# Side-chain replacements in a minibinder for a MarR family regulator

The starting design was a 63-residue, three-helix minibinder set against a MarR family transcriptional regulator from Pseudomonadota, possibly one domain of that protein.

Target sequence: MTDEPDQSIEVIAKDLTTAISRVLRRLRTEANPTELALSQMGVLSRLEQSGPLNTADLARAELMKPQSMGVILGSLEREGLVERQPHPTDRRQILFALTEAGAAVRTKHRAMKRDWLVGALAKLDPAQREALVAAIPVIRQVGDS

Starting design: SNLTIEEKKQTLKALFALSVPEIREKGAKNGFSPEETEEIIKAQGEKLESMTDKEYQNLWDIL

Co-folded model of the target and the binder:
């Protein structure tokens, strides 16, 4: 290739990953309440996505050891953000589920992320915003391949 | 937005794929072997591929 030596596929992949990672980092920091650690918010997010889960499954999904997950779940339970439920078909299993308060924390977190992103996009000029909009379907296609 | 369910599915799959490097880093940091981490990634991808349209819509709504 001589047409774009600095625009090789590998360079594009690194630049894209870095750029996306920076936006995702800002979303996490701008929407993260000071009273919850990222790991606690991650557990709430997982329960929101998956519904009730036991400690072992949560630990696996979050790539944490079960002991560490137990500490996080205990903390969230003491704050009233998760609660224990019996498993619907195996009463020996205990599942953790979001409470109404836990779901409200997630709703607020999403709203704060959206508000930050909307504000950040509003600062772009129209040409920049249009270029970003045009890129979205391409990014979607890359992920589907 | 005005995305079709198929466009939403494609977007959610893309987001999962883009998260894989971070999952690998978290696994390594937390003492998971690369093999254990890849097994978890595979299971999550298979779950995502097997979801119904309604499950995809629900996941999209809480994104």
């Amino acid at each position: 290739m001589t047409d774009e030596p600095d625009q090789s596929i590998e360079v594009i992949a690194k630049d894209l990953t870095t750029a996306i990672s920076r936006v995702l980092r800002r979303l996490r920091t701008e929407a993260n309440p000071t009273e919850l650690a990222l790991s606690q918010m991650g557990v709430l997010s997982r329960l929101e996505q998956s519904g009730p889960l036991n400690t072992a499954d949560l630990a696996r999904a979050e790539l944490m050891k079960p002991q560490s997950m137990g500490v996080i779940l205990g903390s969230l339970e003491r704050e009233g953000l998760v609660e224990r439920q019996p498993h619907p078909t195996d009463r020996r299993q205990i599942l953790f589920a979001l409470t109404e308060a836990g779901a409200a924390v997630r709703t607020k977190h999403r709203a704060m992320k959206r508000d930050w992103l909307v504000g950040a996009l509003a600062k772009l000029d129209p040409a920049q915003r249009e270029a970003l909009v045009a890129a979205i379907p391409v990014i979607r296609q890359v992920g589907d391949s | 937005s005005n995305l079709t369910i198929e466009e939403k599915k494609q977007t959610l799959k893309a987001l999962f794929a883009l998260s894989v490097p971070e999952i690998r880093e978290k696994g390594a940091k937390n003492g998971f072997s690369p093999e254990e981490t890849e097994e978890i990634i595979k299971a999550q991808g298979e779950k995502l591929e097997s979801m119904t349209d309604k499950e995809y819509q629900n996941l999209w709504d809480i994104l």

All structures and outcomes here were computed, and none was backed by experiment.

On the binder's first helix, Gln10, Thr11 and Ala14 gathered around target Arg140, and Leu18 rested on target Ile20. Binder Ile23, Phe32, Thr37 and Ile40 surrounded target Leu63, a loop residue, while binder Gln44, Lys26 and Asn30 hydrogen-bonded to the backbone of target Ala61, Glu62 and Leu63, respectively. On the third helix, Leu59 and Ile62 met target Gln49.

Each variant was made from the best design so far, called the template, and compared with it.

## E7D

Binder Glu7, on the first helix, only grazed target Arg140. With E7D, the predicted association seemed to hold, and the template was retained. The shorter acid settled against Arg140, so either carboxylate appeared acceptable beside this positive residue.

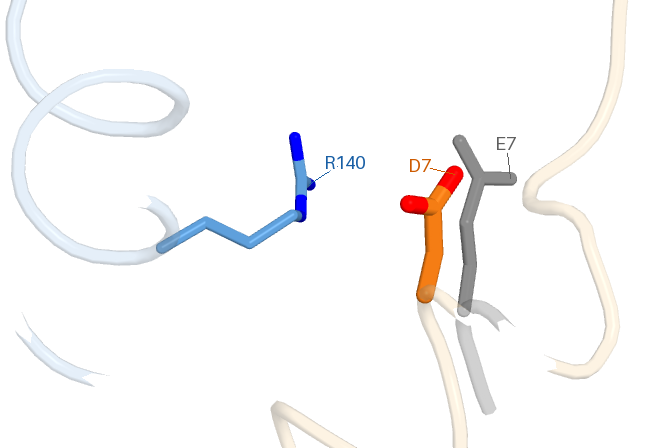
E7D beside target Arg140, with the old side chain gray, the new one orange and the target blue. The close-ups each come from a single predicted structure, whose polar contacts are dashed; the discussion ignores those that don't recur across predictions.

## Q10E and F32Y

Binder Gln10 lay against target Arg140 and Asp144, and Phe32, in a binder loop, against target Leu63 and Met64. As far as predicted binding went, the pair was neutral and was not kept. Glu10 lost Arg140 and sat near the like-charged Asp144, while Tyr32 preserved the ring's contacts and hydrogen-bonded to the Met64 backbone. The effects may have cancelled, or both may have been small.

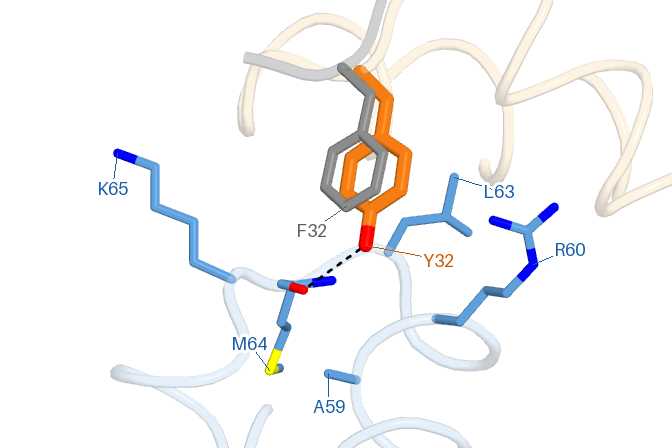
F32Y with target Ala59, Arg60, Leu63, Met64 and Lys65.

## E7D and T37L

Binder Glu7 skimmed target Arg140, and Thr37, on the second helix, touched target Leu63. The modelled interaction suffered, and both replacements were dropped. No reliable placement emerged. Since E7D alone had been neutral, T37L was the likelier cause, perhaps because leucine crowded the target loop.

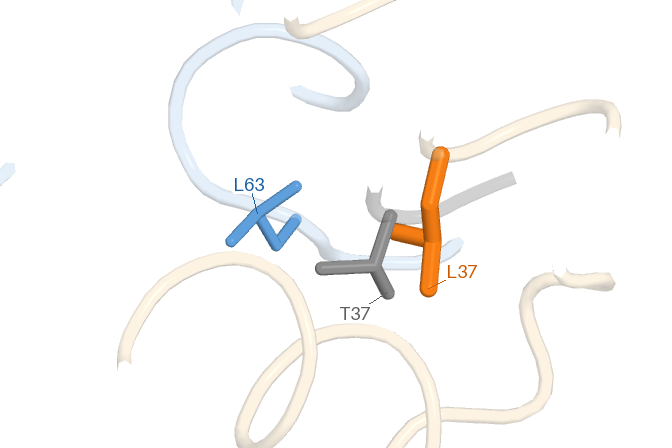
T37L beside target Leu63.

## L63F

The binder's own Leu63, its last residue, brushed target Arg110. Relative to the template, L63F seemed to leave predicted complex formation unaffected, and it was not adopted. The ring made equally marginal contact, suggesting that extra bulk had little to engage there.

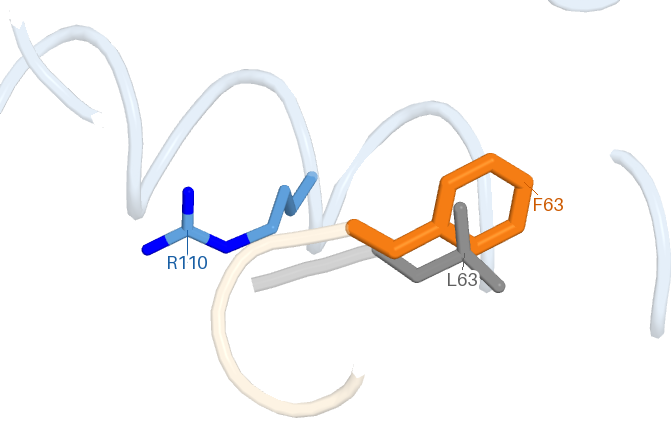
Binder L63F beside target Arg110.

## K26L

Binder Lys26, on the first helix, held target Glu62 through a salt bridge and a hydrogen bond to its backbone. Carrying K26L, the design was predicted to bind far more weakly than the template and was set aside. It could not be positioned with confidence. Leucine can supply neither polar interaction, which probably explained the loss.

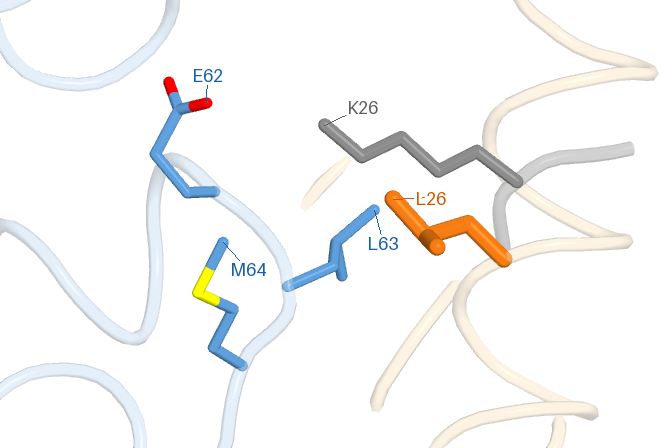
K26L with target Glu62, Leu63 and Met64.

## A43E

Binder Ala43, on the second helix, had no consistent target contact. With A43E, the predicted association improved greatly, and this variant became the template. Glu43 formed a salt bridge with target Arg60, and binder Glu7 now rested on target Arg140. A polar side chain may have suited the surroundings of Arg60 better than a methyl group, although the gain need not have come from the bridge itself.

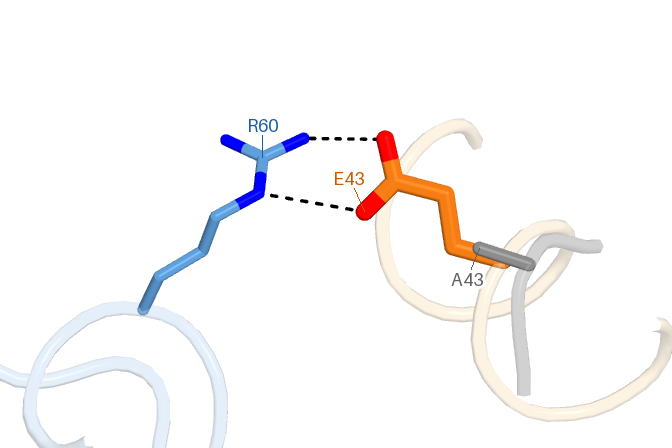
A43E beside target Arg60.

## N30Y

Binder Asn30, late in the first helix, hydrogen-bonded to the backbone of target Leu63. For predicted binding, N30Y was severely detrimental and was discarded. The complex had no dependable arrangement. A bulky ring probably could not reproduce the small amide's close approach to the main chain.

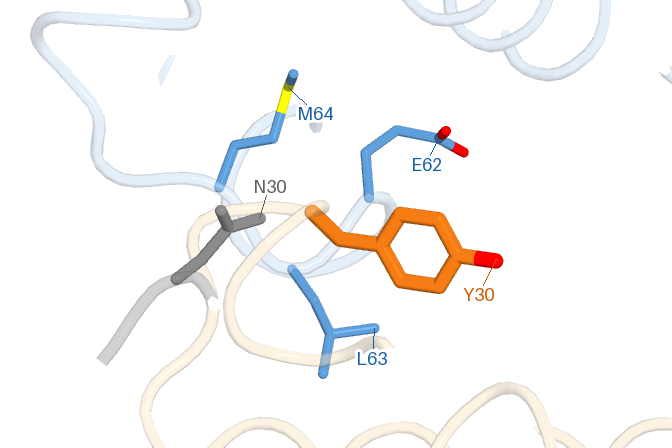
N30Y laid onto the earlier design's pose, with target Glu62, Leu63 and Met64.

## L3F

Binder Leu3, in the loop before the first helix, scarcely reached target Arg140. The computed interaction suffered with L3F, so the template stood. Phe3 did lie against Arg140, and the contacts therefore did not explain the decline.

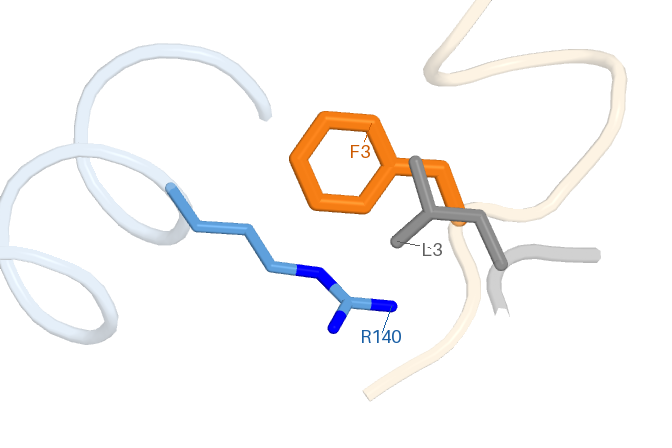
L3F beside target Arg140.

## S19A and F32E

Binder Ser19, on the first helix, had no regular partner, whereas Phe32 covered target Leu63 and Met64. Relative to the template, the pair was predicted to strongly disfavor complex formation and was rejected. The binder's position was uncertain. Putting a charge against two hydrophobic residues was a plausible cause, though neither replacement was tested alone.

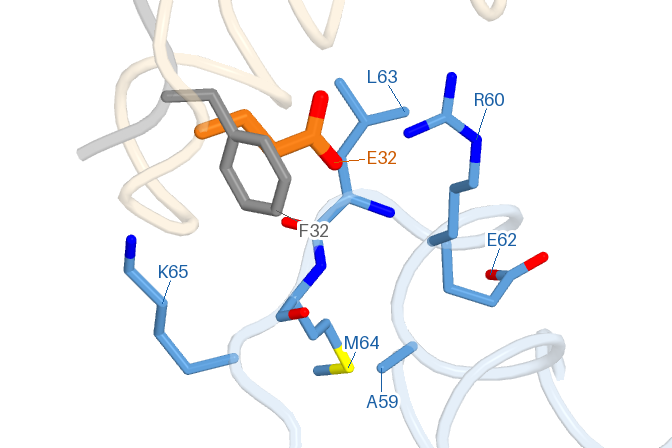
F32E laid onto the earlier design's pose, with target residues including Leu63 and Met64.

## G27F

Binder Gly27, on the first helix, lay just within reach of target Leu63. Carrying G27F, the design was expected to be a much weaker binder and went no further. No trustworthy complex resulted. Glycine probably left clearance for the target loop that a phenyl ring would have obstructed.

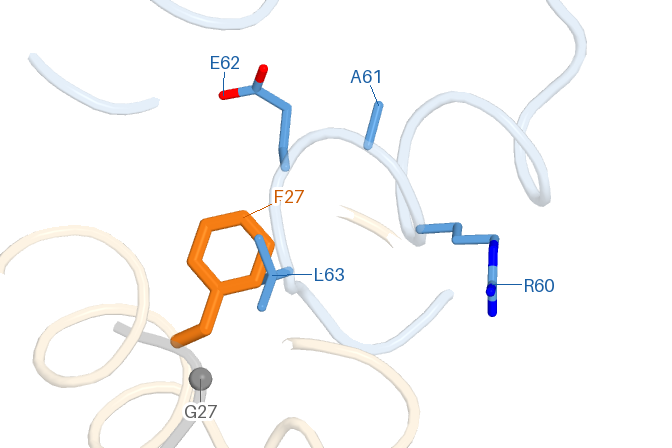
G27F laid onto the earlier design's pose, with target Arg60, Ala61, Glu62 and Leu63.

## I23K

Binder Ile23, on the first helix, leaned on target Leu63. With I23K, the modelled association seemed to improve, and the replacement joined A43E in the template. Lys23 kept the Leu63 contact, presumably through its hydrocarbon stem, but approached the similarly charged target Arg46. These contacts offered no clear reason for the gain.

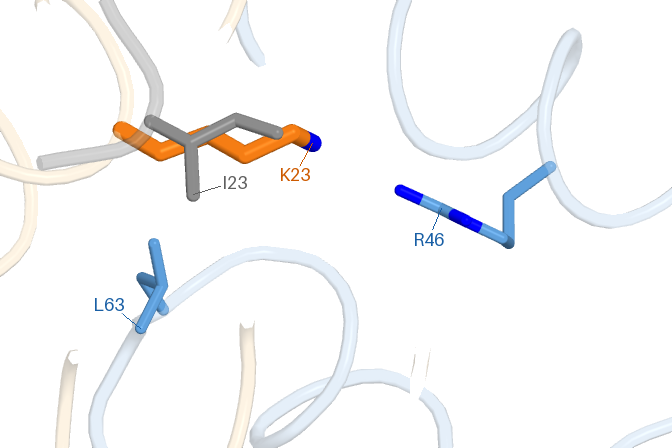
I23K with target Arg46 and Leu63.

## I62D

Binder Ile62, on the third helix, lay across target Glu48 and Gln49, and its backbone hydrogen-bonded to target Arg110. In terms of predicted binding, I62D was highly detrimental and was not kept. Asp62 made a hydrogen bond to target Ser45, a salt bridge with Arg106 and a backbone hydrogen bond to Lys113. However, it sat near the negative Glu48, and binder Leu15 lost contact with target Leu24. Repulsion and lost packing apparently outweighed the new polar bonds.

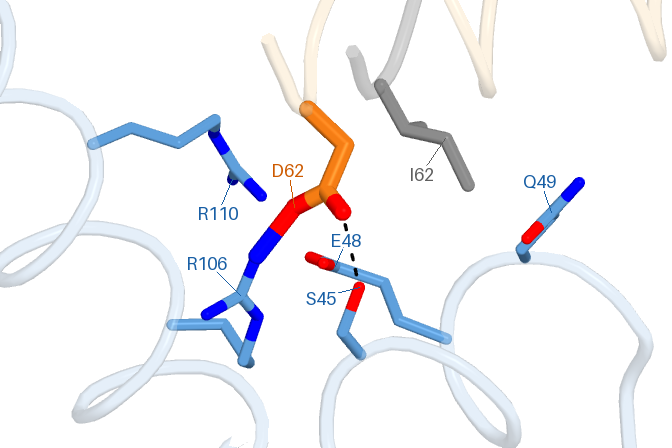
I62D with target Ser45, Glu48, Gln49, Arg106 and Arg110.

## L18F and L63Q

In this template, binder Leu18 touched target Leu24, and binder Leu63 grazed target Arg110 and Lys113. The predicted interaction benefited, and both replacements entered the template. Phe18 spread over target Leu16, Thr17 and Ile20, with its backbone hydrogen-bonded to Ser21. Gln63 stayed peripheral, while binder Lys13 gained a salt bridge with target Asp144. The ring's broader coverage of a largely nonpolar patch may have helped, but the two replacements were not separated.

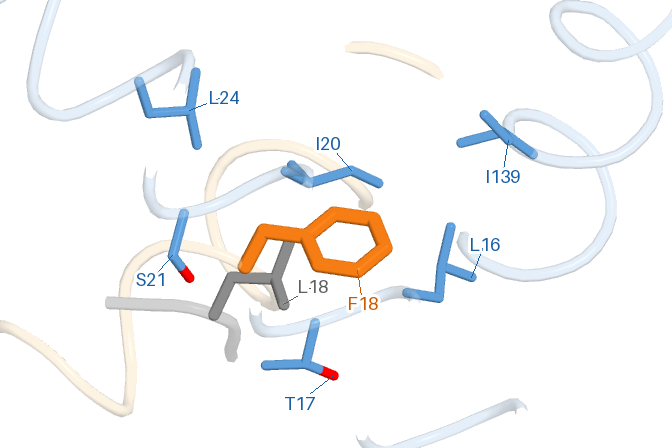
L18F with target Leu16, Thr17, Ile20, Ser21, Leu24 and Ile139.

## T11W

Binder Thr11, on the first helix, hydrogen-bonded to target Arg140. Relative to the template, T11W seemed to disfavor complex formation in the model and was dropped. Trp11 found no stable partner, binder Lys13 lost its salt bridge, and Phe18 lost target Leu16 and Ser21. The large indole may have displaced this stretch of helix.

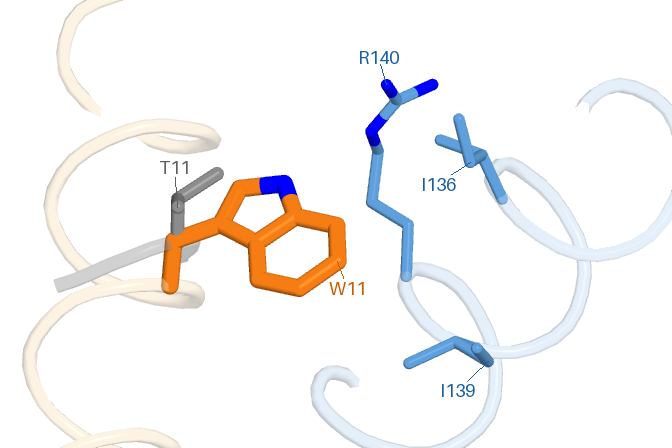
T11W with target Ile136, Ile139 and Arg140.

## E43H

Binder Glu43 was paired with target Arg60. Carrying E43H, the design was predicted to bind about as well as the template, which stayed in place. His43 made no persistent contact, and binder Phe18 lost its backbone bond to target Ser21. The salt bridge thus appeared dispensable in this template, leaving the earlier gain over alanine incompletely explained.

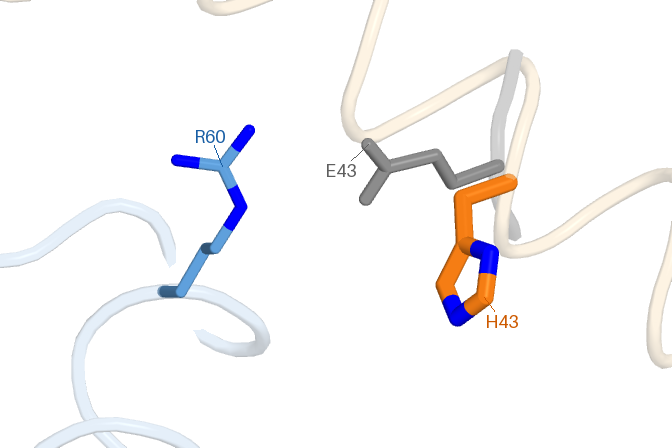
E43H beside target Arg60.

## Q10M and F32Y

Binder Gln10 touched target Arg140 and Asp144, hydrogen-bonding to the latter, and Phe32 contacted target Leu63, Met64 and Lys65. With Q10M and F32Y, the predicted association deteriorated, and neither was kept. Met10 retained only packing against Asp144, while Tyr32 exchanged the Lys65 contact for a bond to the Met64 backbone. Binder Lys26 shifted from target Leu63 to Met64, and binder Lys29 lost its salt bridge with target Glu35. Because F32Y had appeared in a neutral pair, lost polarity at position 10 was a reasonable but unproven explanation.

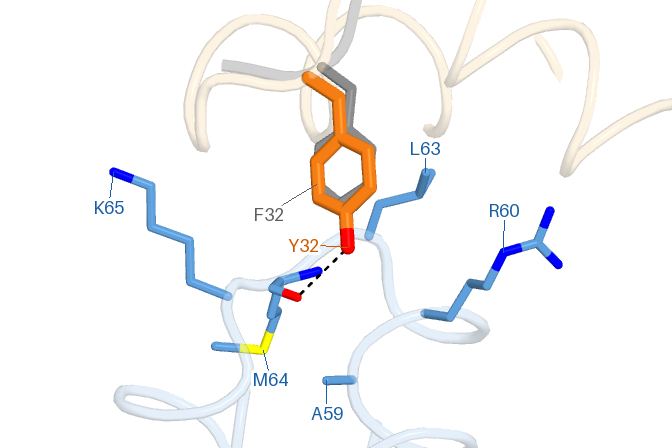
F32Y among target Ala59, Arg60, Leu63, Met64 and Lys65.

## E43D

Binder Glu43 again began in a salt bridge with target Arg60. As far as computed binding went, E43D was neutral, and glutamate remained. Asp43 preserved the bridge, although binder Phe18 lost its bond to target Ser21. Side-chain length seemed to matter little here.

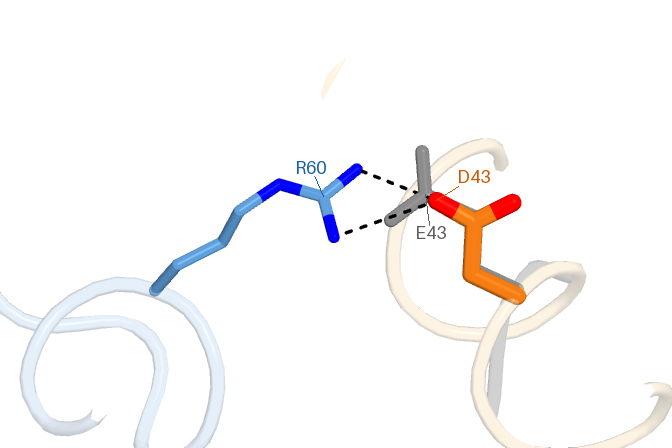
E43D beside target Arg60.

## A43E, I23K, L18F and L63Q together

The best design carried these four replacements and was predicted to bind far better than the start, with a confidently modelled interface.

Final design: SNLTIEEKKQTLKALFAFSVPEKREKGAKNGFSPEETEEIIKEQGEKLESMTDKEYQNLWDIQ

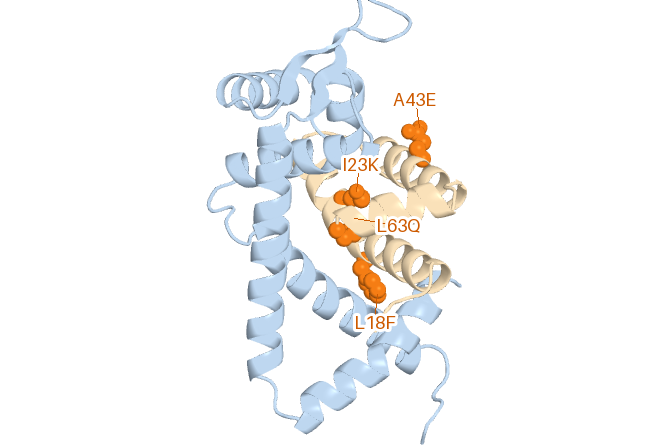
The final complex, with the target pale blue, the binder pale orange and side chains that differ from the start as orange spheres.

## What the predictions favored

The predictions favored a close fit around the target's Leu63 loop. On the binder, that meant lysine at 26 for target Glu62, amides at 30 and 44 for the target backbone, glycine at 27, an aromatic ring at 32 and isoleucine at 40. Threonine seemed preferable to leucine at 37, and lysine outperformed isoleucine at 23. At 43, glutamate beat alanine, and aspartate or histidine later served about equally well.

Elsewhere, the favored binder had polar residues at 10 and 11 facing target Arg140 and Asp144, Phe18 over target Ile20 (tested only alongside Gln63), and a hydrophobic residue at 62. Binder Lys13 and Lys29 paired with target Asp144 and Glu35, while binder Glu22 and Glu25 met target Arg25.

The predictions argued against large rings at binder positions 3, 11, 27 and 30, leucine at 26, and an acid at 62 or probably at 32. Added contacts alone were an unreliable guide, particularly when they displaced existing packing.